Q: The target is the small ribosomal subunit protein uS9 from eukaryotes: MPSKGLLQSVQVFGRKKTATAVAHCKRGNGLIKVNGRPLEMIEPRTLWYKLLEPVLLLGKERFAGIDIRVRVKGGGHVAQTDAIRQSISKALVAYYQKYLCELEQVI

The starting nanobody, numbered sequentially along its chain, is: EVQLAESGGGLVEPGGSLRLSCAASGRIDEILVAGWGRQAPGKQRELVATIDFDDDTDYVDSVKGRFTISRDNAKNTVYLQMNSLKPEDTAVYYCNAEFLISGDRIEESWGQGTQVTVSS

In silico complex, binder last:
Amino acid sequence: MPSKGLLQSVQVFGRKKTATAVAHCKRGNGLIKVNGRPLEMIEPRTLWYKLLEPVLLLGKERFAGIDIRVRVKGGGHVAQTDAIRQSISKALVAYYQKYLCELEQVI
Amino acid sequence: EVQLAESGGGLVEPGGSLRLSCAASGRIDEILVAGWGRQAPGKQRELVATIDFDDDTDYVDSVKGRFTISRDNAKNTVYLQMNSLKPEDTAVYYCNAEFLISGDRIEESWGQGTQVTVSS
Repeated sequence: MPSKGLLQSVQVFGRKKTATAVAHCKRGNGLIKVNGRPLEMIEPRTLWYKLLEPVLLLGKERFAGIDIRVRVKGGGHVAQTDAIRQSISKALVAYYQKYLCELEQVI
Repeated sequence: EVQLAESGGGLVEPGGSLRLSCAASGRIDEILVAGWGRQAPGKQRELVATIDFDDDTDYVDSVKGRFTISRDNAKNTVYLQMNSLKPEDTAVYYCNAEFLISGDRIEESWGQGTQVTVSS
């Protein structure tokens, strides 16, 4: 992308039942945080695997150049996890569609 | 429905400082990202600073180190502290926010703008 705004970002949300997860995605270094905590610090580990699933399915190299911050509210533990996974996936797709045209041709 | 009101613009000498404020009103579930854009005469509006719901900030290179964005969640207010002002910073400054409405949609709003003039 030869000409792109320096403050490129997208905001999306995911939802399951009463849980809502909002995500802010911008150019960065591959950071993913949920409610202020890095994804790697999420416990229990079974939830960590579920939250990491979009990265594994879409390829971690696609996340290496972006940061995604998520805040989740409402619902129970399982519903929140589903909402977060949805928001991470949507954030990647929306960011690439808006700023990185080559991703649409690959995906 | 959501309104953004800027204040704090004015005329200042080179090297001076100004602090812009932006107050948000209306029914907002959450402000996801807020920021400041500016439009100089004959140019397109460009975002220069942003802050998100996690207090992460971002700046364009031309203002990095001179401008500081911050927010006060209790007042739904976003601030831009502008130090070491230069004539090329002269522009109309607009508050910008993207926010969650009714738990199910994201909307964007811009304020009306406040003039900042740095005398040459």

A: All structures and binding effects here are computed predictions, and none has been measured.

Q: What does V33N+T57E do to the nanobody?

A: Predicted binding is sharply reduced. In the parent, the best design so far, V33 in CDR1 rests against target Q11, while T57 in CDR2 only grazes target K26. The variant cannot be placed reliably on the target, so its contacts are unknown and either mutation could be responsible.

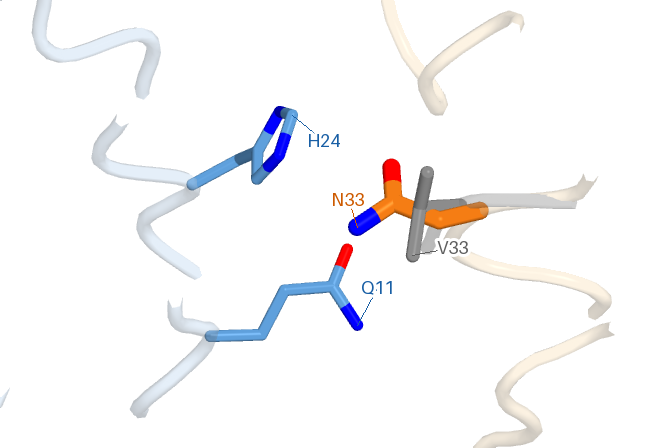
V33N near target Q11 and H24, with the old side chain gray, the new one orange and target residues blue. Only one of the repeated predictions is pictured each time, with dashes for its possible hydrogen bonds; a bond that most other predictions lack is treated as absent in the text.

Q: What about D58R+E98N?

A: Predicted affinity rises, and this becomes the parent. In CDR2, D58 paired with target K26 and touched L7. The longer arginine keeps the L7 contact, forms a salt bridge with target D67 and hydrogen-bonds to the backbone of L6 and R27, despite lying near the positive K26 and R69. The binder's D52 gains salt bridges to those two. In CDR3, N98 hydrogen-bonds to target Q11, which E98 hardly reached. Either mutation may contribute.

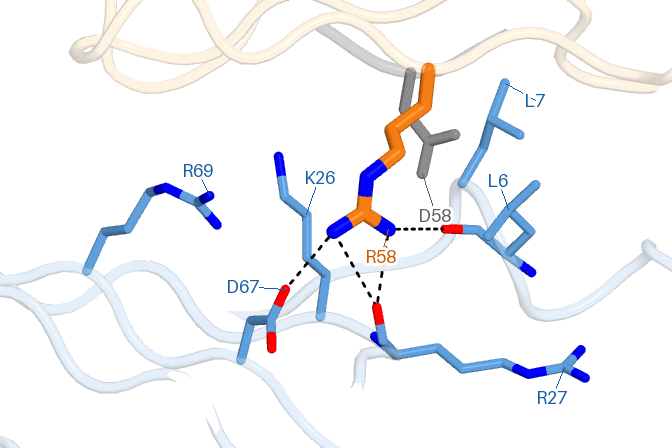
D58R with target L6, L7, K26, R27, D67 and R69.

Q: How does L32I+I106Q fare?

A: It is expected to be a stronger binder, and both mutations carry forward. In CDR1, L32 lay against target Q11 and V22, whereas I32 lies against Q11 and H24. In CDR3, Q106 gives up isoleucine's contact with target V12, keeps Q11 and F13, and adds a hydrogen bond to the Q11 backbone. An amide plausibly suits a strand with exposed backbone groups, though this variant cannot apportion the credit.

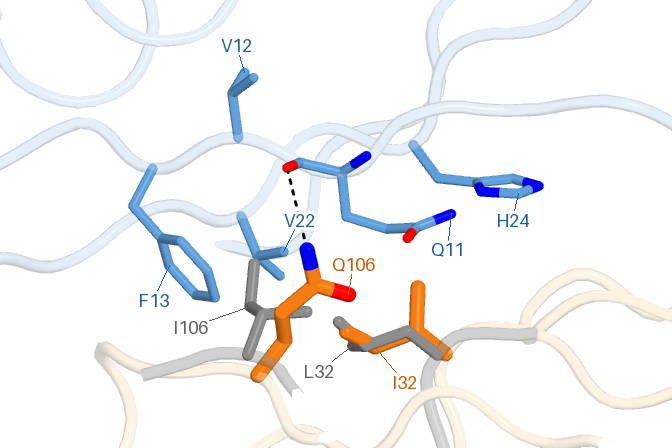
L32I and I106Q with target Q11, V12, F13, V22 and H24.

Q: And D52L+D56Y, both in CDR2?

A: The variant is predicted to bind far worse. Each aspartate formed salt bridges with target K26 and R69, and neither leucine nor tyrosine can supply that charge. No dependable pose emerges, probably because this basic patch has lost its partners.

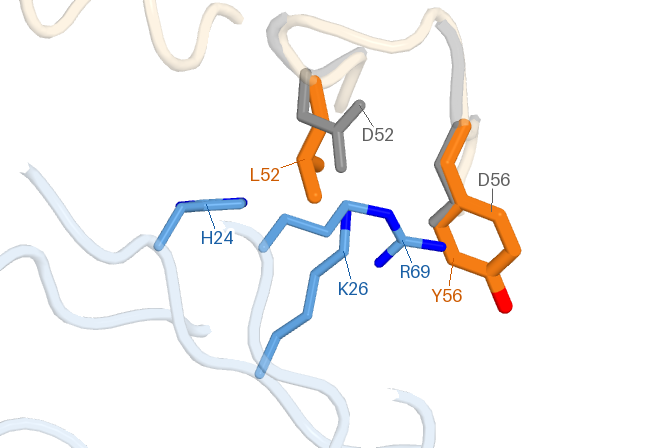
D52L and D56Y laid onto the parent's pose, with target H24, K26 and R69.

Q: What happens with R58T+D104S?

A: Predicted affinity falls steeply. The short T58 only brushes target K26, losing arginine's bonds to L6, R27 and D67. In CDR3, D104 leaned on target R15, while S104 scarcely reaches R15 or F13. The pose shifts, and the binder's D52 loses its bridge to K26. Both mutations remove contacts, so the blame cannot be divided.

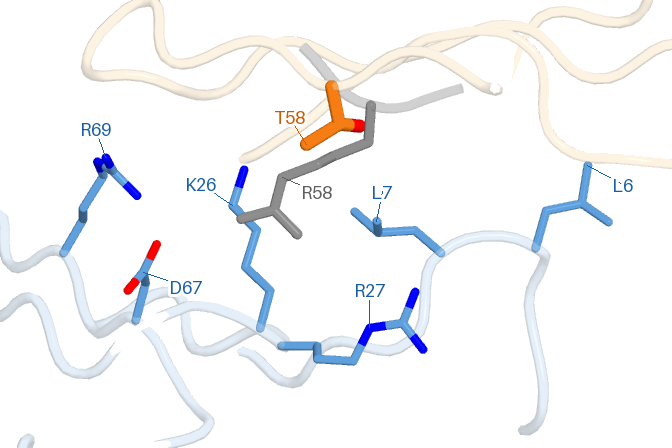
R58T with target L6, L7, K26, R27, D67 and R69.

Q: What if the pair is D56L+D104S?

A: This is expected to be a much weaker binder. The nanobody adopts a different pose, in which L56 touches target R71 instead of bridging K26 and R69, and S104 holds no lasting contact. Losing the charge at 56 may have unseated CDR2, although D104S could share the responsibility.

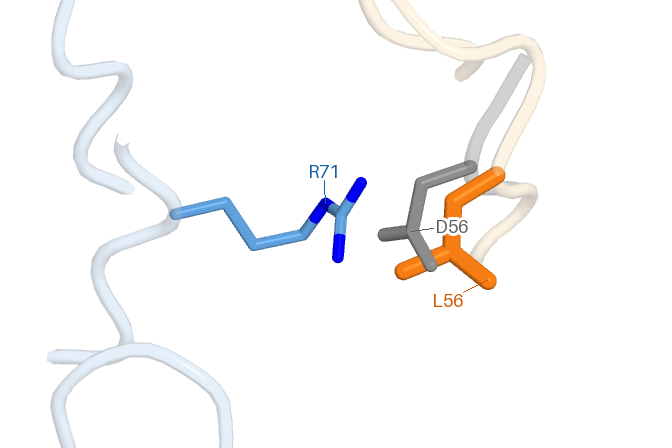
D56L beside target R71, with the parent laid onto the new pose.

Q: What does I32L+R58D do?

A: Restoring these two starting residues is predicted to destabilize the complex greatly. L32 meets target F13 and V22 in place of Q11 and H24. D58 keeps only the L7 contact, and the binder's D52 loses both salt bridges. An acid might seem natural beside target K26, but arginine's reach to D67 and the backbone may be worth more.

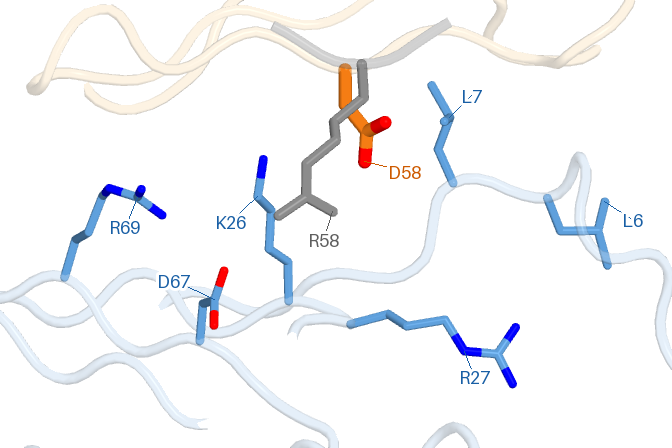
R58D with target L6, L7, K26, R27, D67 and R69.

Q: How about E30D in CDR1?

A: Predicted binding is essentially unchanged, and the parent stays. E30 formed a salt bridge with target R71, while the shorter aspartate makes no steady contact. That bridge therefore seems to add little.

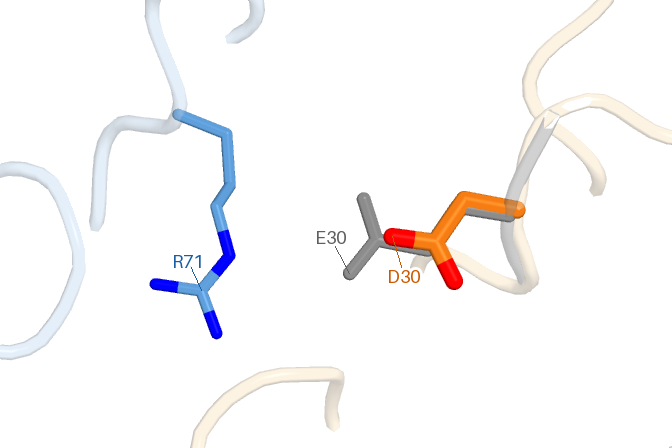
E30D beside target R71.

Q: And G103D in CDR3?

A: Predicted affinity stays about level, so the mutation is not kept. The backbone of G103 hydrogen-bonded to target T20, but D103 finds no regular partner, and the binder's L100 loses touch with target V22. Neither contact appears decisive.

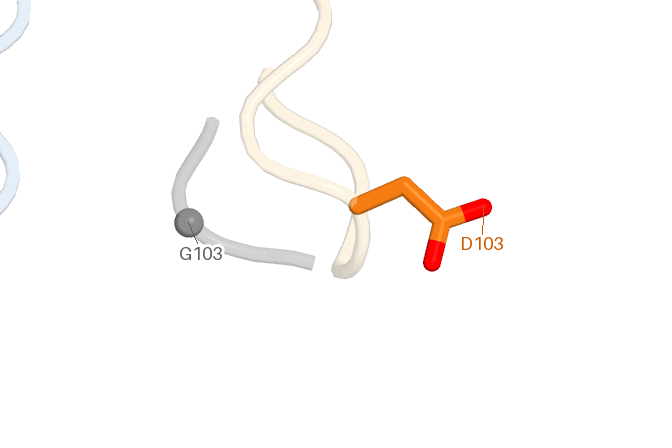
G103D with the parent laid onto the new pose and no target residue close enough to draw.

Q: What comes of I28F in CDR1?

A: Predicted binding is improved, making this the new parent. Neither isoleucine nor phenylalanine touches the target consistently here. Elsewhere, the binder's Q106 gains a hydrogen bond to target Q11, while N98 stops packing against it. The ring might help shape CDR1, but the contacts do not explain the gain.

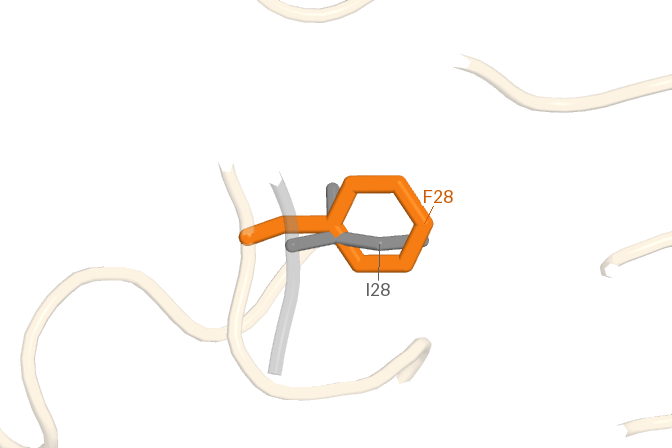
I28F, with no target residue close enough to draw.

Q: What about I32L+Q106T?

A: The pair is predicted to bind worse. L32 trades target H24 for V22. Threonine, shorter than glutamine, keeps the contact with target F13 but loses both the packing and the hydrogen bond at Q11. The binder's R58, L100 and D104 also shed contacts, and either mutation could lie behind the decline.

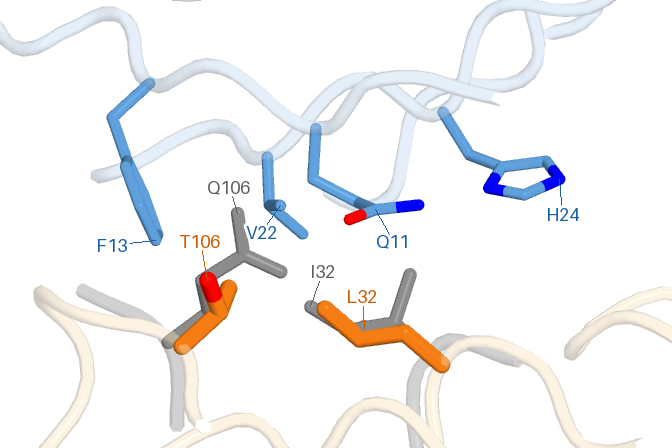
I32L and Q106T with target Q11, F13, V22 and H24.

Q: What does D54A do in CDR2?

A: Predicted affinity falls. D54 lay against target R69 and formed a salt bridge with R71, whereas alanine hardly meets R69 and has no charge. The binder's D52 also loses its bridge to R69. As the only mutation, it suggests that an acid at 54 helps hold the loop against these arginines.

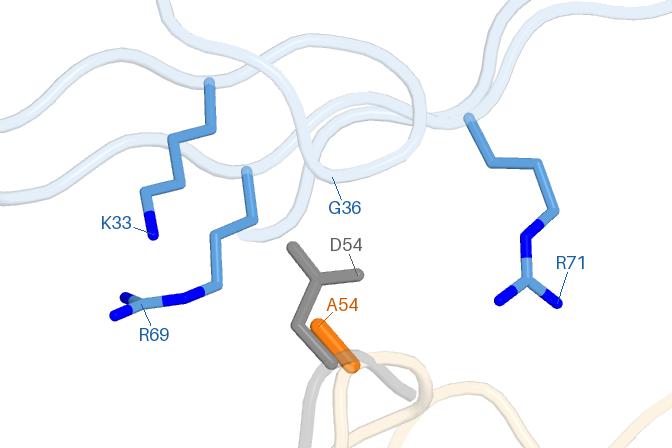
D54A with target K33, G36, R69 and R71.

Q: And D56T?

A: Predicted binding is drastically reduced. Threonine is small and polar, but it cannot reproduce aspartate's salt bridges to target K26 and R69, and the variant has no credible pose. This mutation is damaging by itself. With the leucine and tyrosine variants, it points to negative charge as the requirement at 56.

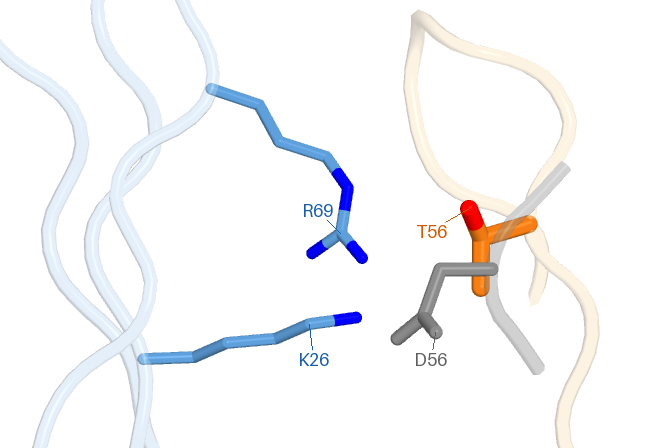
D56T with target K26 and R69.

Q: How does I32L fare alone?

A: It is expected to be a weaker binder. Leucine keeps target Q11 but again contacts V22 instead of H24. The binder's R58 loses its bond to the L6 backbone, L100 leaves V22, and D104 stops packing on R15. These losses also appeared with I32L+Q106T, so leucine could account for them there. Isoleucine, which branches closer to the backbone, seems to seat the interface better.

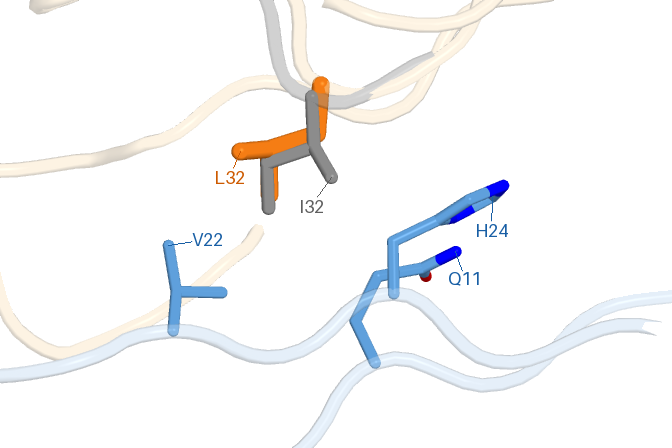
I32L with target Q11, V22 and H24.

Q: What about R58T+D104Y?

A: This is predicted to destabilize the complex severely. T58 touches target L7 and hydrogen-bonds to K26, but lacks the D67 salt bridge and the backbone bonds. Y104 lies against target F13 and R15, giving up aspartate's salt bridge to R15. Every variant that removes R58 does much worse, though always alongside a second mutation.

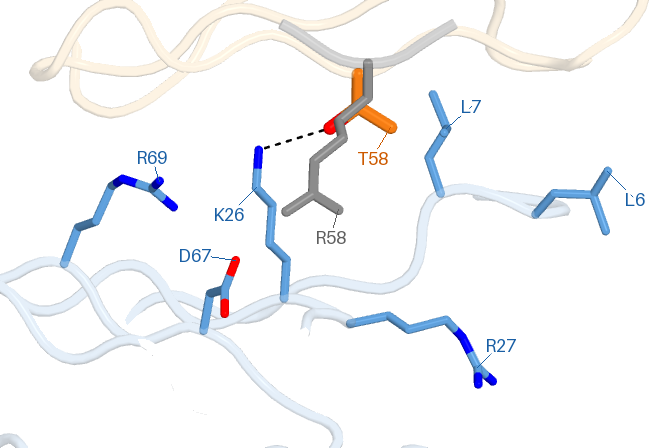
R58T with target L6, L7, K26, R27, D67 and R69.

Q: And D54F+S102E?

A: Predicted affinity drops a long way. Phenylalanine puts a bulky neutral ring where D54 engaged target R69 and R71, while S102 in CDR3 had no steady contact to lose. With no trustworthy pose, the cause is uncertain. Lost charge fits the alanine result, and crowding or the new glutamate may add to it.

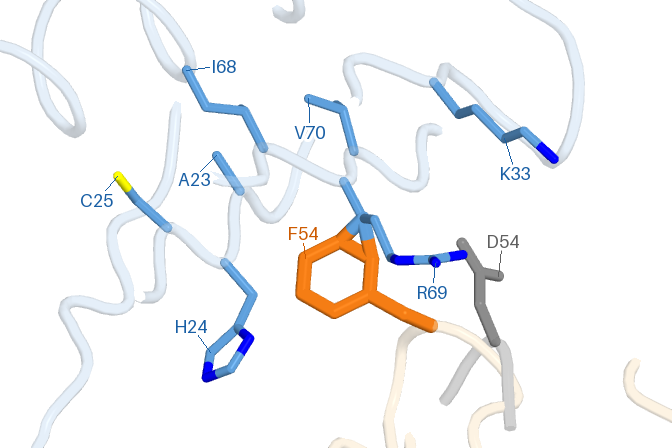
D54F with target A23, H24, C25, K33, I68, R69 and V70.

Q: Which design is best overall?

A: It is the parent carrying I28F+L32I+D58R+E98N+I106Q, which is predicted to bind far better than the start, with a confidently modelled interface. Its sequence is: EVQLAESGGGLVEPGGSLRLSCAASGRFDEIIVAGWGRQAPGKQRELVATIDFDDDTRYVDSVKGRFTISRDNAKNTVYLQMNSLKPEDTAVYYCNANFLISGDRQEESWGQGTQVTVSS

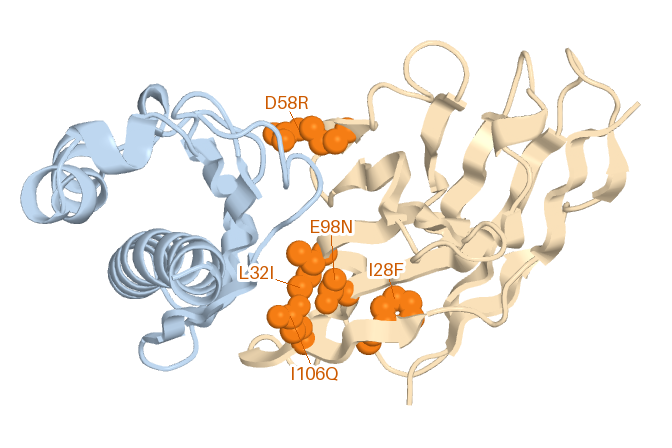
The final complex, with the target pale blue, the binder pale orange and side chains that differ from the start as orange spheres.

Q: What does this target want from a binder?

A: The predictions favor an acidic CDR2 facing the basic strands of the target. The binder's D52 and D56 bridge K26 and R69, and D54 bridges R71, while the ring of F53 lies against H24, R69 and R71. The evidence for keeping an aspartate is strongest at 56, followed by 54. At 58, the predictions favor a long arginine that reaches target D67 and the backbone of L6 and R27. Nearby, the binder's L47, T50 and V60 cover target L7.

Along the target's Q11, F13 and H24, the favored design offers isoleucine at 32 and glutamine at 106, with D104 pairing with target R15, although only the isoleucine's benefit is isolated. Phenylalanine at 28 helps without a steady contact, N98 comes forward without a separate test, and positions 30 and 103 tolerate aspartate. The predictions argue against neutralizing the CDR2 acids, shortening R58 or putting leucine at 32.